Q: What is the target, and where does the binder sit?

A: It is a DUF6036 domain-containing protein from Microbacteriaceae. The binder, a nanobody, sits across helices and loops that mix hydrophobic and charged side chains. All structures here are modeled, so every effect on binding is a prediction, not a measurement.

Q: Here is the target: MTRFDRDGLEQGLRQLIPKLRTRGGRSGLRIVGGAALALRYFDRESTVDIDAHPIGDAKQVLAAGRAVSLENGWPDDWLNDLAAGFIPEYGATRVEWETIYDDGEVVIQVASAEAMLVMKLRANRPGRDDTDIAKLMALCGIASVSEAEELYESYYAGEVLPDRAIRMVTHILAVGIPAVPPRPPAADLG

And the starting nanobody: QVQLVESGGGLVQAGGSLRLSCAASGFNFSVSIMAWFRRAPGKEREFVAYITIFGSITEYTDSVKGRFTISRDHAKNTVSLQMNSLRPEDTAVYYCAKLYYAGDDDPQYWGQGTRVTVSA

The predicted pose of the binder on its target:
């Protein structure tokens, strides 16, 4: 399985950006998942893809991602929107997006740390998400299961924090929330 | 439009107290980590205190521990700084700020500031 460190993610995005430039409109990405964490929030082990909600014409954005994949011999779904349906849309709290690149035509954004935390809690895949969740709890200052539940419910109206996520948060609290991780350098995308 | 509006600054004698307030709007205050920074005359801005999303964690710079208390009111979208046992060294412009994360030294949003002067 092809894996990407932060430098590989930056390289792929630098190749993608020229392919997204269009006349008369803006294009780009709202990145979530492990790529967003590696680009903005903390040093982490490699990730397998860039999971993003396209900005502008989704078909064109995803086609540009496949072109980058072909040029590098990467998996066809290196750039994908498979997690975009999990971005919370109907809660009392809307996801805020931080811009990490904007040249007037192409914009690259990442989700806020608290939004990343609730998306990870919803997924809560054992052995994949537990390290990320612990670091996000430190970044967000979440110190109890009750706080995790309240944050989750503010983004996901009508849902409750899943039992597996409660067990994972409980375990992280019992072991001890890690120190706030150091912030990575700003991504160099142009 | 994001706004952070500080109030409550003024002139006070050493040993006195002031309470600063910051009214926040235009962003997700209810899921934001909030902070106070200050700039003394001729100095760089320095961290004073932060409070986490739900208030369960507060942190203070060493020089204000035990004298200053940060608090927040989610219903009013305000963050406050109660400053007791004030010293001339606390003289500064105090800024409300929204942090990206706990311990962040490069806040996302800044207020205009409110002046606090502590006379000997």
């Amino acid at each position: 399985m092809t894996r990407f460190d932060r430098d590989g993610l930056e390289q792929g995005l630098r190749q993608l950006i020229p392919k997204l430039r269009t006349r008369g409109g803006r294009s780009g990405l709202r990145i979530v998942g492990g790529a967003a964490l590696a680009l903005r929030y903390f040093d982490r082990e490699s990730t397998v893809d860039i999971d993003a909600h396209p900005i502008g014409d989704a078909k064109q954005v995803l086609a540009a991602g496949r072109a980058v994949s072909l040029e590098n011999g990467w998996p066809d779904d290196w750039l994908n929107d498979l997690a975009a349906g999990f971005i919370p849309e109907y809660g009392a709290t809307r996801v805020e997006w931080e811009t990490i690149y904007d040249d007037g035509e192409v914009v690259i954004q990442v989700a806020s740390a608290e939004a990343m935390l609730v998306m990870k809690l919803r997924a809560n895949r054992p052995g994949r998400d537990d390290t990320d969740i612990a670091k996000l709890m430190a970044l967000c200052g979440i110190a109890s299961v009750s706080e995790a539940e309240e944050l989750y419910e503010s983004y996901y109206a009508g849902e409750v924090l899943p039992d597996r996520a409660i067990r994972m948060v409980t375990h992280i609290l019992a072991v001890g929330i890690p120190a706030v991780p150091p912030r990575p350098p700003a991504a160099d995308l142009g | 439009q994001v706004q952070l509006v500080e109030s409550g600054g003024g002139l006070v004698q050493a040993g006195g107290s002031l309470r600063l307030s910051c009214a926040a709007s235009g962003f997700n205050f209810s899921v934001s980590i909030m902070a106070w920074f200050r700039r003394a005359p001729g100095k760089e801005r320095e961290f004073v205190a932060y409070i986490t999303i739900f208030g369960s964690i507060t942190e203070y710079t060493d020089s204000v521990k035990g004298r200053f208390t940060i608090s927040r009111d989610h219903a009013k979208n305000t963050v406050s700084l109660q400053m007791n046992s004030l010293r001339p060294e606390d003289t500064a412009v105090y800024y409300c700020a929204k942090l990206y994360y706990a311990g962040d030294d490069d806040p996302q949003y800044w207020g205009q500031g409110t002046r606090v002067t502590v006379s000997a």

Numbering each chain sequentially, without an antibody scheme, what touches what?

A: CDR1 meets target T93, R94 and E96, along with helical L151 and Y155. CDR2 lies against the target between C140 and L151, while CDR3 reaches target E98, L139 and R183.

Q: Would S56→F, in the binder's CDR2, tighten or loosen the grip?

A: Loosen it, by prediction. Serine hydrogen-bonds to target E147, which a phenyl ring cannot do. The variant cannot be placed reliably, so blaming that bond is an inference.

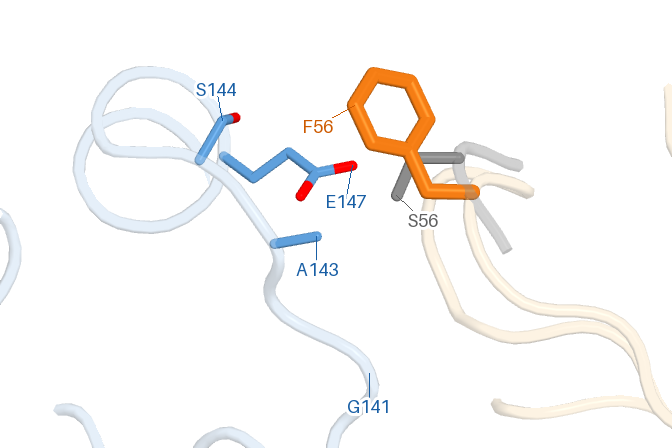
S56→F near target G141, A143, S144 and E147, with the old side chain gray, the new one orange and target residues blue. Only one of the repeated predictions is pictured each time, with dashes for its possible hydrogen bonds; the text follows the consensus of the predictions, so the two can differ.

Q: Give me a call on A102→V in CDR3: keep, cut, or indifferent?

A: Keep; predicted binding improves, making this the running best. The backbone hydrogen bond with target L139 stays, and valine adds packing against target L139 and V180. Its extra methyl groups probably fill hydrophobic space that alanine leaves open.

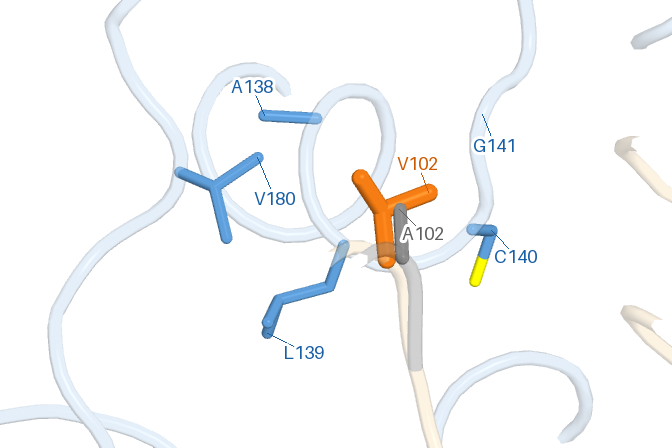
A102→V beside target L139, C140 and V180.

Q: Does D106→Q in CDR3 leave the target bound more firmly than the running best does?

A: Yes, more firmly in the model, so it carries forward. A salt bridge with target R183 gives way to a hydrogen bond plus packing. The longer, neutral side chain may fit better along the arginine, which already pairs with binder D104.

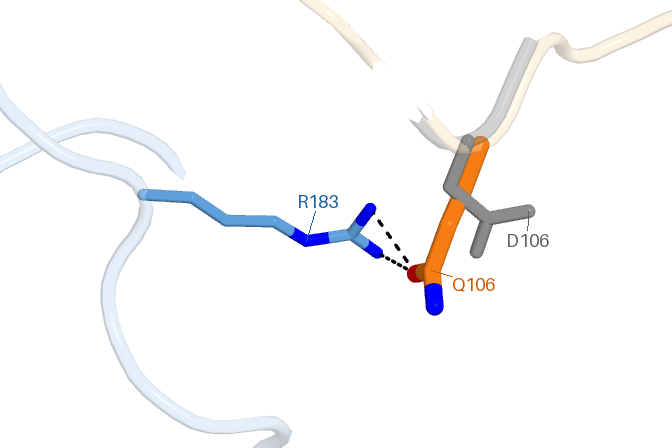
D106→Q beside target R183.

Q: What's the effect of Q106→Y on binding?

A: Neutral, as computed. Tyrosine rests against target R183 without the hydrogen bond, and its broad ring may make up the difference. Glutamine stays.

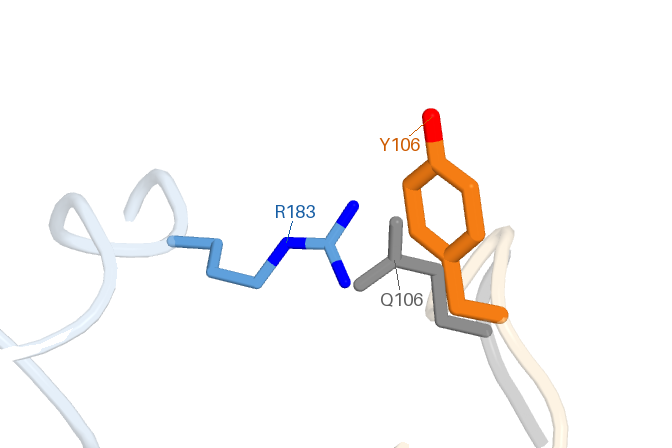
Q106→Y beside target R183.

Q: If we make N28→E in CDR1, do we lose affinity?

A: No, we gain predicted affinity, and this becomes the running best. Glutamate keeps the hydrogen bond to target R94's backbone and the contacts with target T93 and E96. It adds packing and a salt bridge with R94, plausibly through its longer reach and negative charge. Nearby, binder I53 replaces binder V31 against target E114.

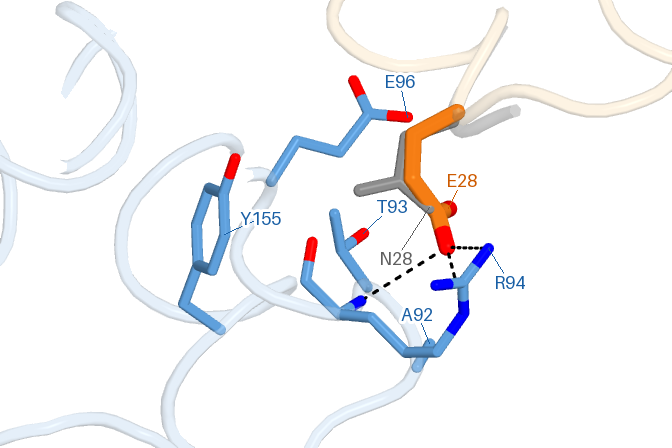
N28→E with target T93, R94 and E96.

Q: Would I53→P in CDR2 tighten or loosen the grip?

A: Loosen it greatly, the prediction says. Isoleucine leans on target E114, whereas the proline variant has no dependable placement. Proline may distort the loop, but there are no contacts to confirm that.

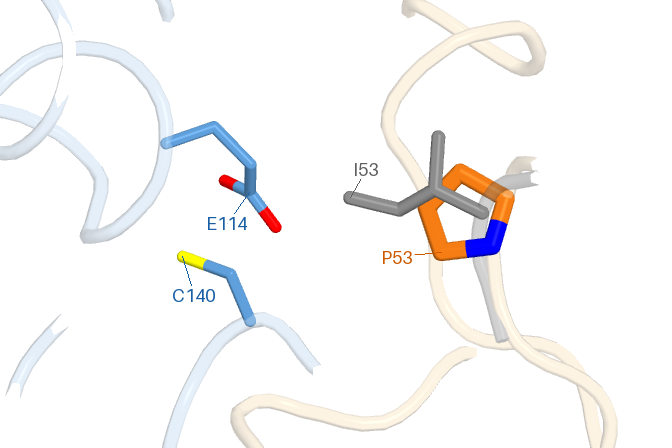
I53→P laid onto the earlier design's pose, near target E114 and C140.

Q: Keep, cut, or indifferent on neighboring T52→E?

A: Cut; expected binding worsens sharply. Threonine sits against target G141, where a long, charged side chain may not fit. That remains a guess, because this variant's binding position is also uncertain.

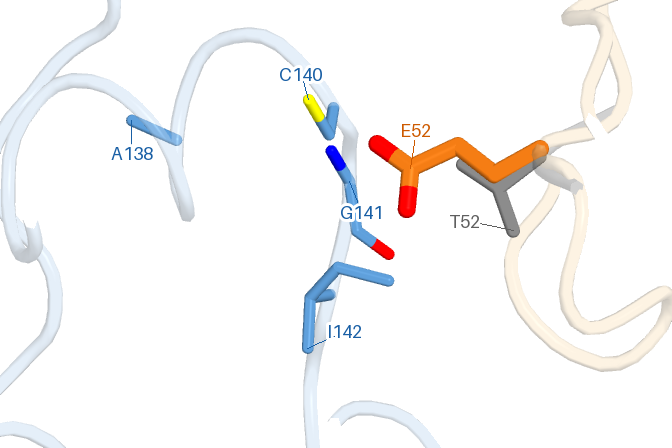
T52→E laid onto the earlier design's pose, near target C140, G141 and I142.

Q: Does S56→K hold the target more firmly than the running best?

A: No, far less firmly in the model. Lysine touches target E147 but forms neither serine's hydrogen bond nor a salt bridge. Binder T52 and I57 also lose contact with target G141 and A143, suggesting that the added length displaces CDR2.

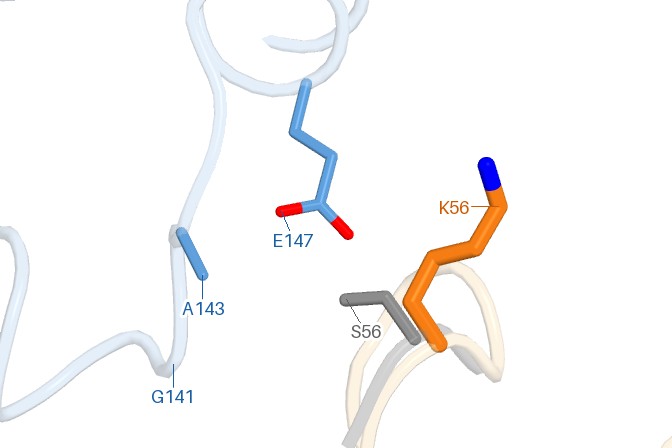
S56→K with target G141, A143 and E147.

Q: What does I33→L in CDR1 do to binding?

A: Negative, by prediction. Both isomers rest against target C140, so the contacts do not explain the drop.

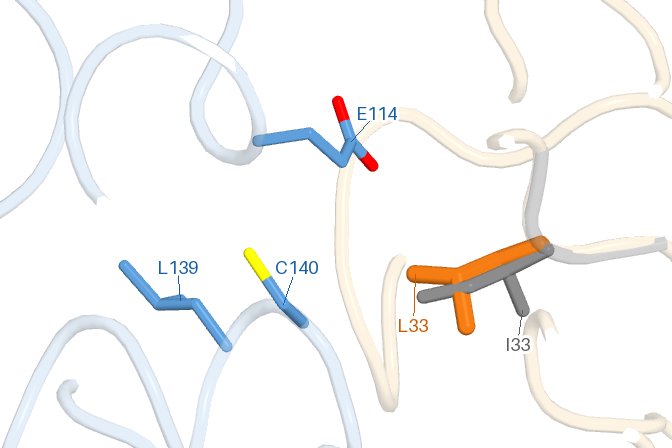
I33→L with target E114, L139 and C140.

Q: If we make V31→Y in CDR1, do we lose affinity?

A: Yes, computed affinity falls steeply. Tyrosine retains target T93 and L151 but trades target Y155 for S154. Binder E28 loses its hold on target R94, although binder D105 gains a salt bridge with target R183. The large ring probably shifts CDR1.

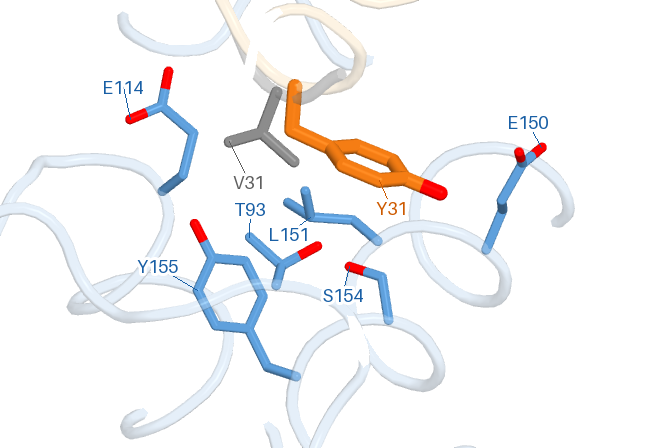
V31→Y among target T93, L151, S154 and Y155.

Q: Would V102→F tighten or loosen the grip?

A: Loosen it, as modeled. The backbone hydrogen bond survives, but the packing against target L139 and V180 disappears. With alanine apparently too small and phenylalanine too large, valine seems to match the space.

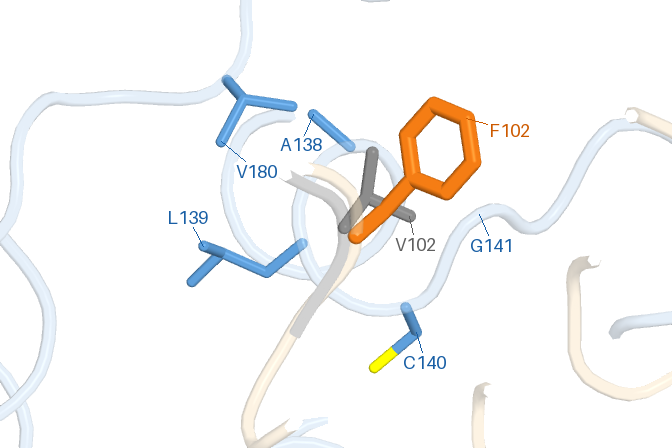
V102→F beside target L139, C140 and V180.

Q: What's your call on E28→D: keep, cut, or indifferent?

A: Cut; predicted binding worsens. Aspartate has the same charge but is one carbon shorter, and a hydrogen bond to target T93 replaces glutamate's whole network. New salt bridges, from binder K98 to target E96 and binder D105 to target R183, do not compensate. Reach appears to matter.

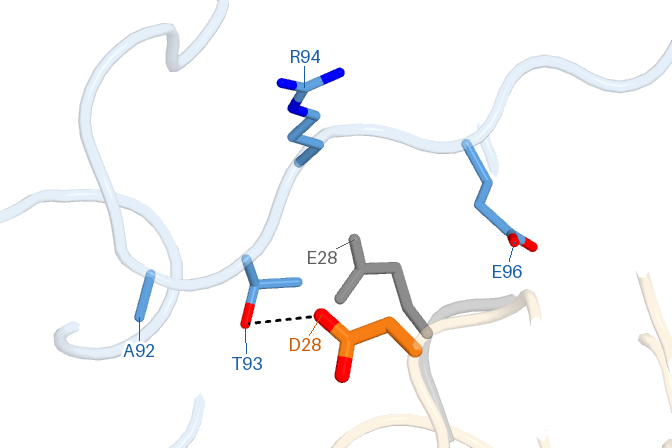
E28→D with target T93, R94 and E96.

Q: Does V31→L leave the target more firmly bound?

A: No, it is expected to be much less firmly bound. Leucine keeps target T93 and Y155 but swaps target L151 for S154. Binder E28 loses its packing against target T93 and R94, and its hydrogen bond to the latter's backbone. Even one extra carbon seems to unsettle the loop.

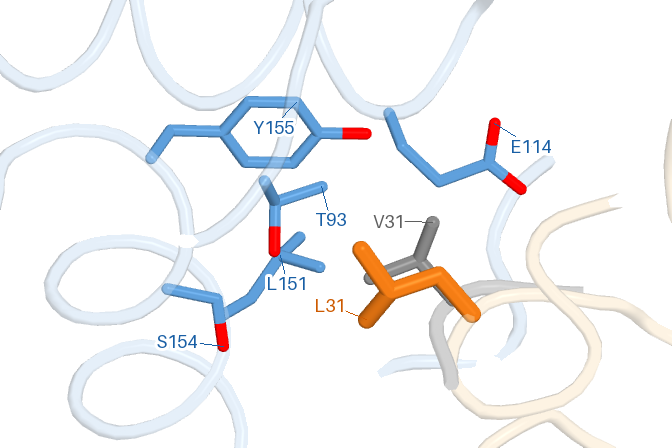
V31→L among target T93, L151, S154 and Y155.

Q: What's the effect of E28→P?

A: Negative, in the model. Proline still touches target T93 and E96, but the hydrogen bonds and all contact with target R94 go. It lacks both a carboxylate and a backbone NH, which likely explains the missing bonds. Binder I53 also leaves target E114, while binder D105 and Y109 gain polar contacts with target R183 and E96, respectively.

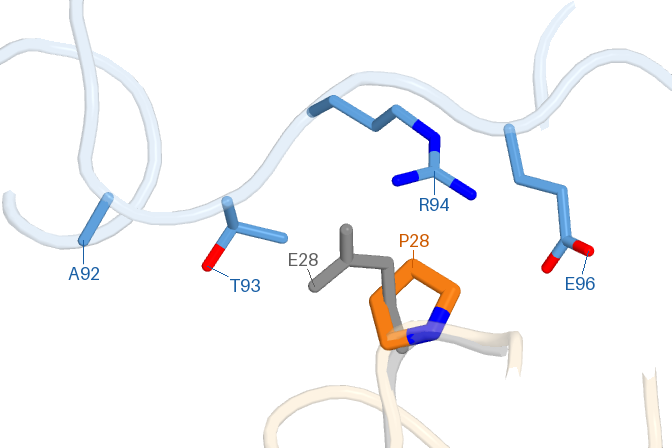
E28→P with target T93, R94 and E96.

Q: Do we lose affinity with V31→P?

A: Yes, predicted affinity falls a long way. Proline only grazes target T93 and gives up target L151 and Y155. Binder E28 again loses packing and its hydrogen bond to target R94, though binder K98 gains a salt bridge with target E96. Valine appears to seat this part of CDR1.

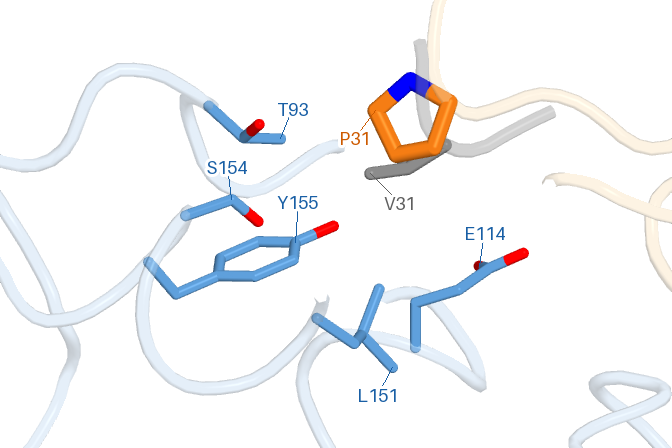
V31→P among target T93, L151 and Y155.

Q: Would E28→Y tighten or loosen the grip?

A: Neither, likely; computed binding is about level, so glutamate stays. Tyrosine loses the hydrogen bonds and salt bridge but still lies against target T93, R94 and E96. Asparagine, aspartate and proline all lack that packing against R94, so it may count for more than charge.

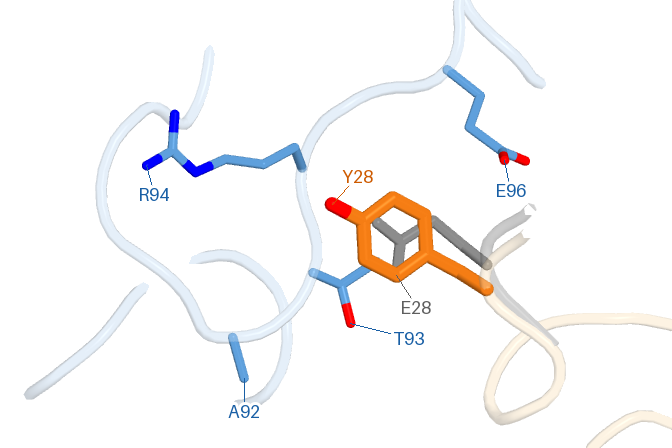
E28→Y with target T93, R94 and E96.

Q: Keep, cut, or indifferent on S56→R?

A: Cut; modeled binding worsens. Arginine hydrogen-bonds to target S144 and merely rests against target E147, while binder I57 loses target A143. As with lysine, positive charge seems a poor replacement for serine's small size and bond to E147.

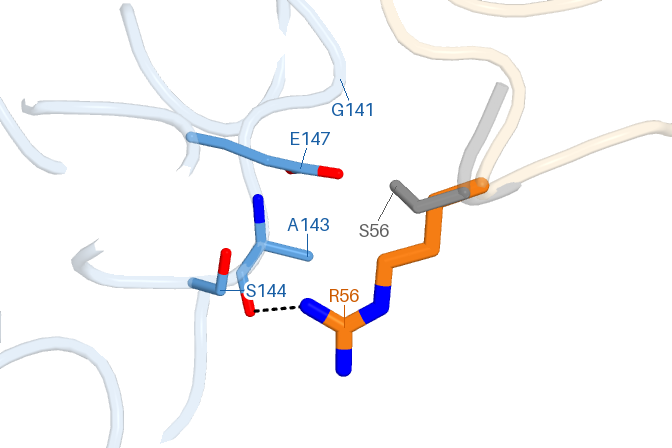
S56→R with target A143, S144 and E147.

Q: Which design comes out best overall?

A: The one with the substitutions N28→E + A102→V + D106→Q. It is predicted to bind far better than the start, with moderate confidence in the modeled interface.

Its sequence is: QVQLVESGGGLVQAGGSLRLSCAASGFEFSVSIMAWFRRAPGKEREFVAYITIFGSITEYTDSVKGRFTISRDHAKNTVSLQMNSLRPEDTAVYYCAKLYYVGDDQPQYWGQGTRVTVSA

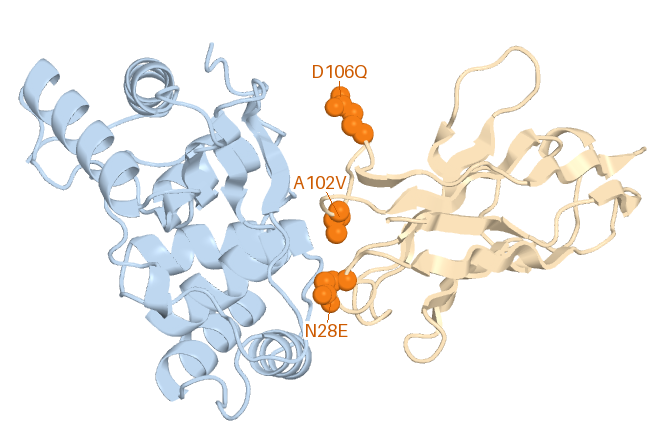
The whole final complex, with the target pale blue, the binder pale orange and side chains that differ from the start as orange spheres.

Q: What does this target want from a binder?

A: In CDR1, the predictions favor a residue at 28 long enough to lie against target R94, either glutamate or tyrosine. They favor valine at 31, against target T93, L151 and Y155, and isoleucine over leucine at 33.

In CDR2, they favor keeping binder T52, I53 and S56, the last hydrogen-bonded to target E147. In CDR3, they favor valine at 102 against target L139 and V180, and glutamine or tyrosine at 106 along target R183. Binder F54, I57, Y100, Y101 and D104 also form the interface, though no variant tests them.

The predictions argue against proline at binder positions 28, 31 and 53, bulkier residues at 31 and 56, phenylalanine at 102, glutamate at 52 and aspartate at 28. Matching a nearby charge appears to help little unless the side chain also fits.